# Designing a minibinder for ThiS

The target is the sulfur carrier protein ThiS from Natrialbaceae.

Target sequence: MEITVYGPLRAATGSKTVGLEFAGDTVADAIDAFADAYPRAEQYLYDDRGAIRASVRVTVDGERAELEAPISDDASLALMPAVQGGSREGERTGERACERSARSRV

Starting binder: PIYEEISKRLQEVGEPQEVKNFINRVKRDNPEGYSREEILEIFDDYFEMYIIIYKLDGDKKKAEKYKRFRKVLRKLQ

Predicted complex (target, then binder):
Amino acid sequence: MEITVYGPLRAATGSKTVGLEFAGDTVADAIDAFADAYPRAEQYLYDDRGAIRASVRVTVDGERAELEAPISDDASLALMPAVQGGSREGERTGERACERSARSRV
Amino acid sequence: PIYEEISKRLQEVGEPQEVKNFINRVKRDNPEGYSREEILEIFDDYFEMYIIIYKLDGDKKKAEKYKRFRKVLRKLQ
Repeated sequence: MEITVYGPLRAATGSKTVGLEFAGDTVADAIDAFADAYPRAEQYLYDDRGAIRASVRVTVDGERAELEAPISDDASLALMPAVQGGSREGERTGERACERSARSRV
Repeated sequence: PIYEEISKRLQEVGEPQEVKNFINRVKRDNPEGYSREEILEIFDDYFEMYIIIYKLDGDKKKAEKYKRFRKVLRKLQ
């Protein structure tokens, strides 16, 4: 599988594209395998609960994909860890509602 | 010095505080002693990422903003 990286992930891999073998079935599985191979990438891909950040954008063969989407081993994955540049009250990763989240600006 | 130069040029076409925050984030993400050329390539890569993301989101205004940043950056090369 070929993975194209953007932003801070490029420093973690040392290369714009990398090849990766993994035994999973989904986009999330591919991200987990990538982070295992490139530990410096973990901080940009996972929130403090260990879940993949909602701000991470992924494409498979050039099309937006969800984390649960099935993926083949010959697909081209692109990882884009968009930090919204100033998320102030946390990254608003998808679980925000948990406690203060929500609307909180609260 | 290249970070300061990049910051100055981007502030000509972008909101100053937003640009300063962005520069600091890139510095934090890339602490190694990169050359001028490597740092310019790093910024170009970040801008490419945001252009793609905002095009996927259908946000033409933000996509154009980062295209403008990328164009300014390329003048430093």

All structures and binding effects described here come from computed predictions rather than measurements.

1. What do D29N in binder helix 2 and D57S in helix 3 do? The candidate ranks worse, so the starting binder remains the template, the best design so far. N29 loses contact with target P8 and the hydrogen bond to target Y44. Short, neutral S57 gives up salt bridges to target R57 and R64. Either loss could matter.

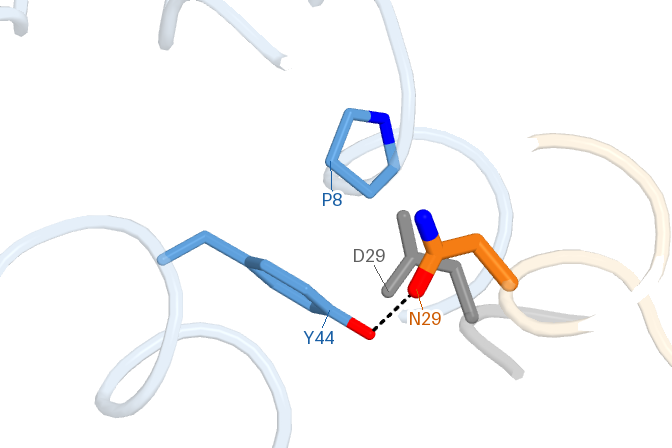
D29N beside target P8 and Y44, with the old side chain gray, the new one orange and target residues blue. These views use one predicted model apiece and draw its polar contacts as dashes; a bond that most other predictions lack is treated as absent in the text.

2. How do D45N and M49W fare in helix 3? The pair ranks better and becomes the template. N45 trades a salt bridge to target K16 for packing on target Y6 and R10, and hydrogen-bonds to the target backbone at V5 as well as G7. The larger W49 adds target P8, V83 and a hydrogen bond to the P81 backbone. Either substitution could supply the gain.

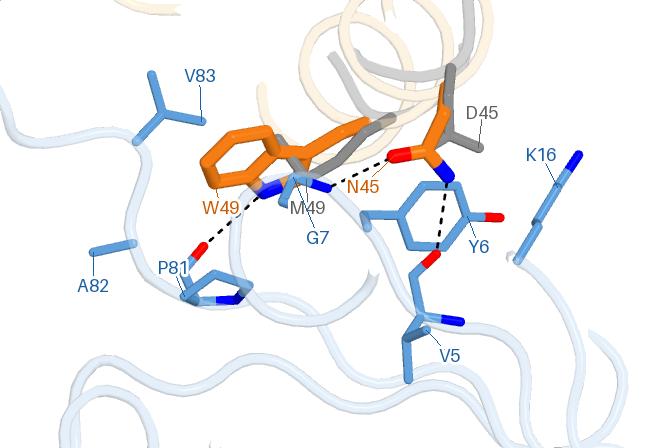
M49W and D45N with target V5, Y6, G7, K16, P81, A82 and V83.

3. What about E41L in helix 3 with Y66N in helix 4? They are predicted to be very harmful. No reliable binding pose emerges, which the contacts do not explain: in the template, E41 only grazes target R10 and Y66 has no steady target partner.

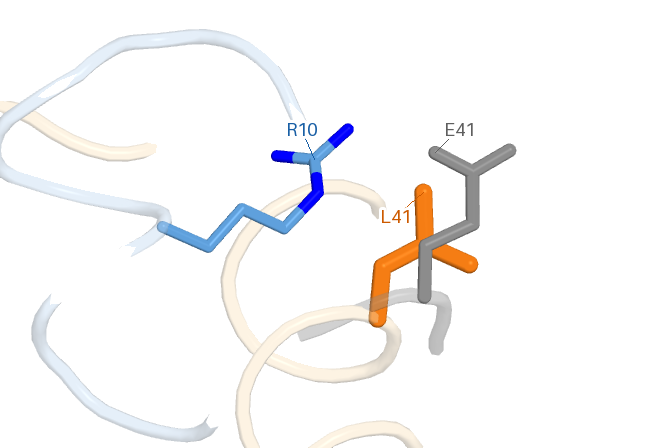
E41L beside target R10.

4. What follows from N30T in a loop, plus W49V? This candidate ranks far worse and cannot be placed confidently. N30 only brushes target A11, whereas W49 covers target Y6, G7, P8, M80, P81 and V83. Valine may be too short for that patch.

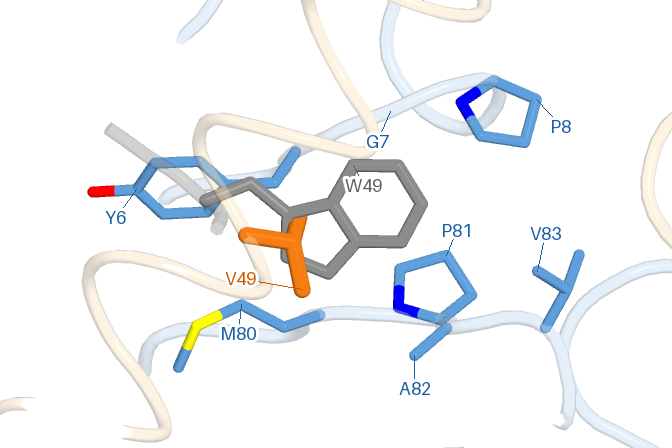
W49V with target Y6, G7, P8, M80, P81, A82 and V83.

5. How does R25E in helix 2 combine with N45D, Y50F and I53M in helix 3? The set ranks far worse. The binder shifts, and D45 regains the salt bridge to target K16 but loses the hydrogen bond to target V5. E25 and F50 lie against target V83, while M53 lets go of it.

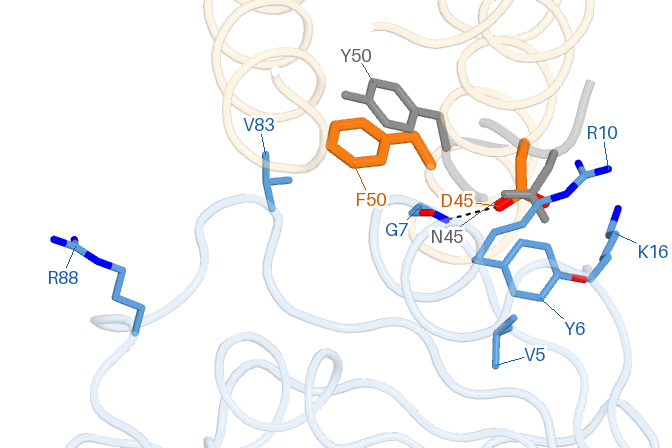
N45D and Y50F with target V5, Y6, G7, R10, K16, V83 and R88.

6. What happens with R25Q, N45D, Y46S and W49M? The predicted harm is large. In a shifted pose, D45 swaps backbone hydrogen bonds for salt bridges to target R10 and K16. Its neighbour S46 lacks the ring that rests on target G7, and M49 loses the hydrogen bond to target P81.

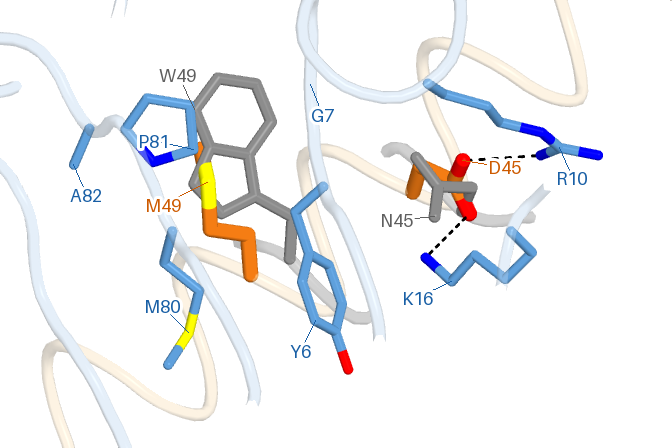
W49M and N45D with target Y6, G7, R10, K16, M80, P81 and A82.

7. Do D29E and E41D, which keep their charges, make a difference? They are predicted to be helpful and are carried forward. The longer E29 turns a glancing contact with target P8 into packing, while D41 still just brushes target R10. The extra reach is a plausible cause, though it is not tested alone.

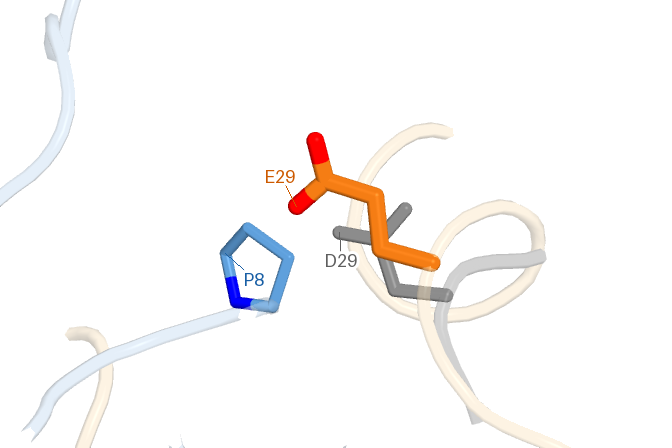
D29E beside target P8.

8. Where do I23V in helix 2, N45D, E48K and W49M leave the design? It ranks far worse. D45 again replaces backbone hydrogen bonds with salt bridges. K48 loses the glutamate's hydrogen bond to target Y6 and salt bridge to target K16, which may now repel it. M49 covers less surface, and position 23 stays off the interface.

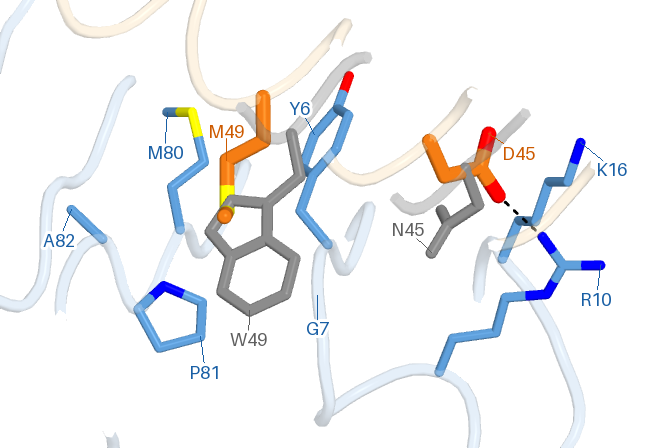
W49M and N45D with target Y6, G7, R10, K16, M80, P81 and A82.

9. What comes of N45E and I52V in helix 3? The prediction is strongly harmful. E45 pairs with target R10 but no longer bonds to the target backbone. The smaller V52 keeps target M80 and loses target Y6, as does the hydrogen bond from binder E48.

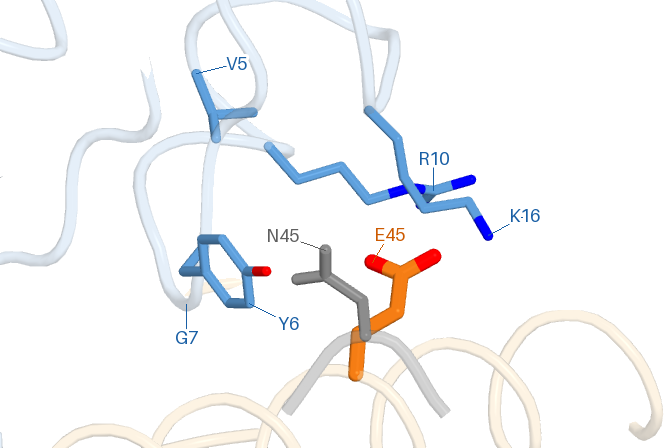
N45E with target V5, Y6, G7, R10 and K16.

10. How about the loop substitution E15D with Y46F, W49M and I53M? Together they rank worse. The pose moves: F46 gains target P8, but both methionines lose target V83, and M49 also loses target P8 and P81. Position 15 has no lasting target contact either way.

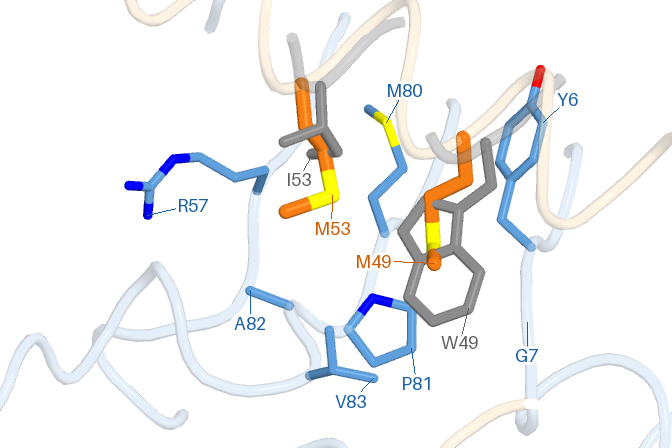
W49M and I53M with target Y6, G7, R57, M80, P81, A82 and V83.

11. What is the effect of R25Y, N30A, N45E and Y54D? The candidate ranks far worse, with no dependable pose. In the template, R25 and Y54 engage target V83, and N45 bonds to the backbone of target V5 and G7. Disrupting both spots may be too costly.

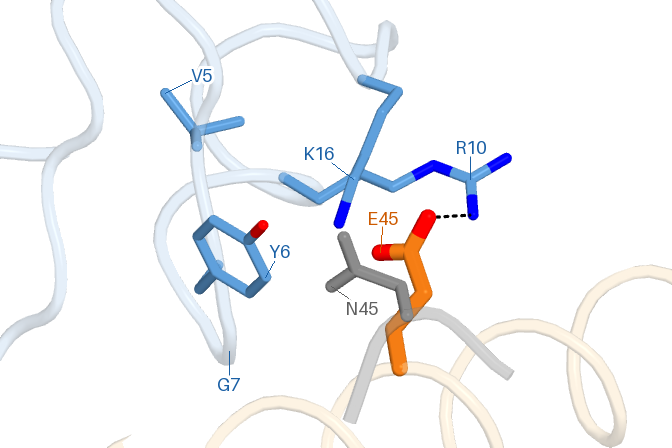
N45E with target V5, Y6, G7, R10 and K16.

12. How do E29D and D57L compare with the template? They rank worse. D29 still sits against target P8, but leucine cannot keep the salt bridge to target R57. Losing that charge pair is the likelier cause, consistent with the first candidate.

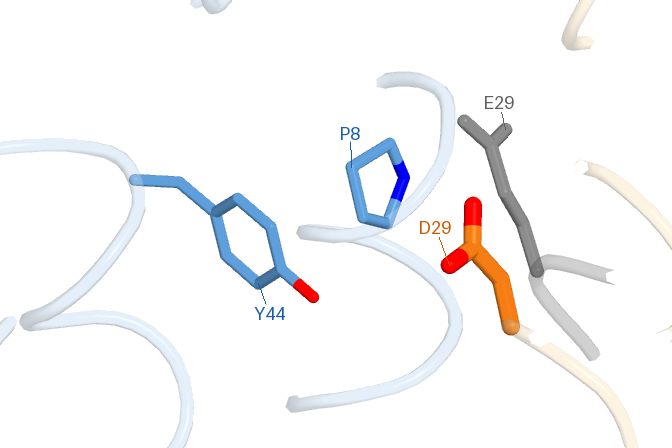
E29D beside target P8 and Y44.

13. What does Y46F do alongside A63L in helix 4? The pair is predicted to be very harmful. The contacts offer no explanation: F46 rests on target G7 as tyrosine does, and position 63 has no steady target contact before or after.

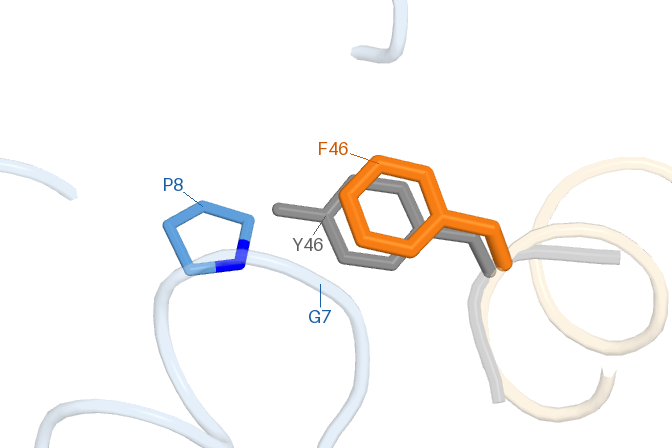
Y46F beside target G7 and P8.

14. And Y46F with Y50W, one helical turn away? This also ranks far worse, and its placement is uncertain. The template's tyrosines meet target G7 and V83, respectively. The missing hydroxyls or the bulkier ring could be responsible.

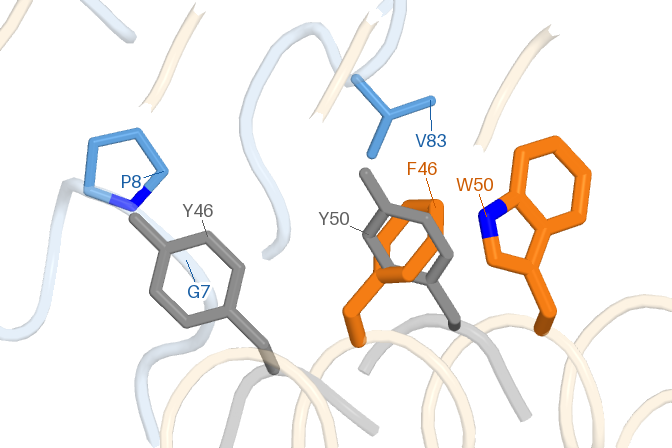
Y46F and Y50W with target G7, P8 and V83.

15. What do I39V, L40F, W49M and K55E do in helix 3? The candidate ranks better and becomes the template. M49 keeps its packing on target Y6, M80 and P81, and binder Y46 gains target P8, although contacts with target V83 disappear. Positions 39, 40 and 55 make no steady target contact, so the interface does not readily explain the gain.

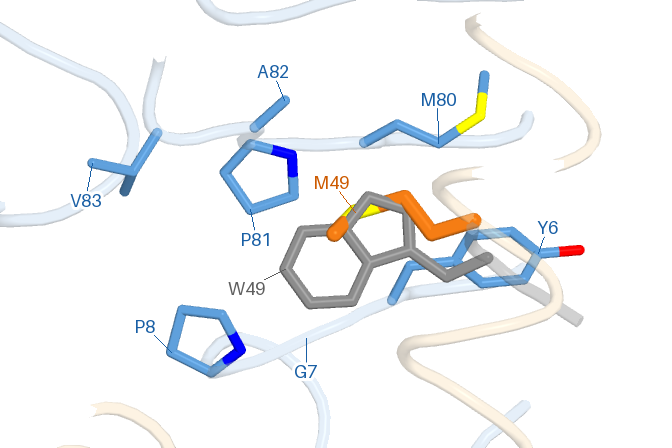
W49M with target Y6, G7, P8, M80, P81, A82 and V83.

16. How does this template respond to R25E, F40L, N45D and Y46F? The result ranks far worse. D45 forms salt bridges to target R10 and K16 but loses target V5, while binder E48 loses its polar links to target Y6 and K16. F46 keeps its packing, E25 skims target V83 and Q84, and L40 stays off the interface.

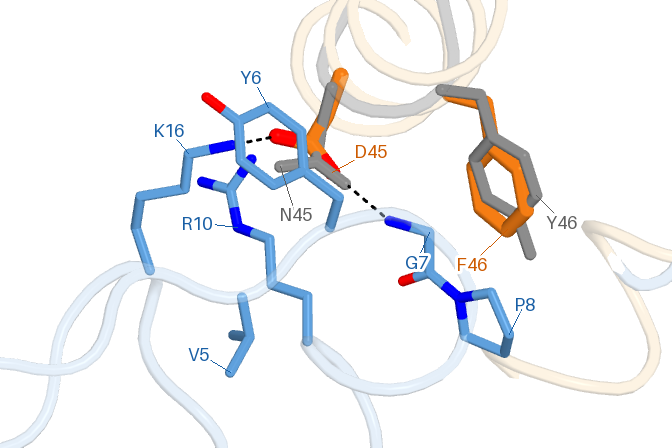
N45D and Y46F with target V5, Y6, G7, P8, R10 and K16.

17. What happens with R25Q and N45L? They are predicted to be strongly harmful. Q25 settles against target Q84, and L45 against target Y6, R10 and K16. Leucine is close to asparagine in size, but its side chain cannot hydrogen-bond, suggesting that packing alone is insufficient here.

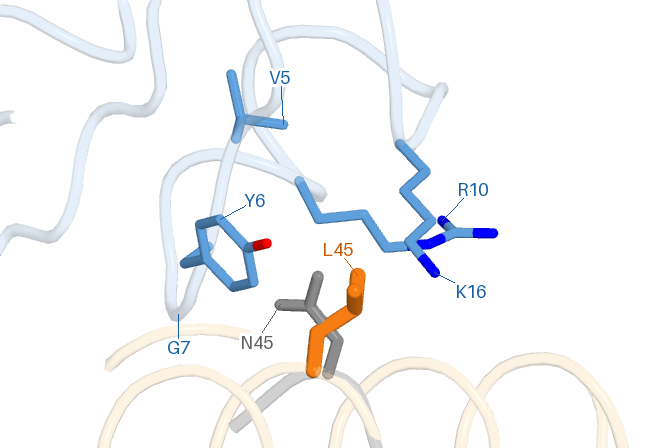
N45L with target V5, Y6, G7, R10 and K16.

Candidate 15 is the best overall. It ranks far better than the start, has a confidently predicted interface, and carries D29E, I39V, L40F, E41D, D45N and K55E.

Final binder: PIYEEISKRLQEVGEPQEVKNFINRVKRENPEGYSREEVFDIFDNYFEMYIIIYELDGDKKKAEKYKRFRKVLRKLQ

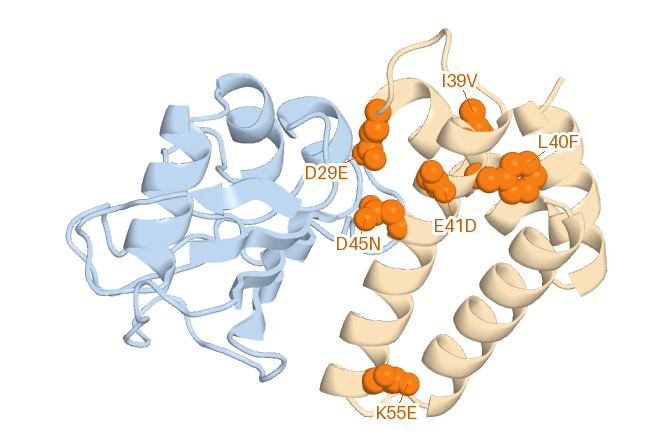
The final complex, with the target pale blue, the binder pale orange and side chains that differ from the start as orange spheres.

Against ThiS, the predictions favor an interface carried by binder helix 3. The most consistent preference is asparagine at 45, probably because its amide can both donate and accept hydrogen bonds at the backbone of target V5 and G7. Every candidate replacing it with aspartate, glutamate or leucine ranks far worse, though each carries other substitutions too.

Around it, the favored binder places Y46 on target G7 and P8, and hydrophobic M49, I52 and I53 around target M80. Tryptophan also fits at 49. Acidic E48 and D57 pair with target K16 and R57, while E29 reaches target P8 from helix 2.

The combined substitutions argue against trading the backbone hydrogen bonds at 45 for salt bridges, replacing the tyrosine at 46, shrinking 49 or 52 to valine, or removing the negative charges at 48 and 57.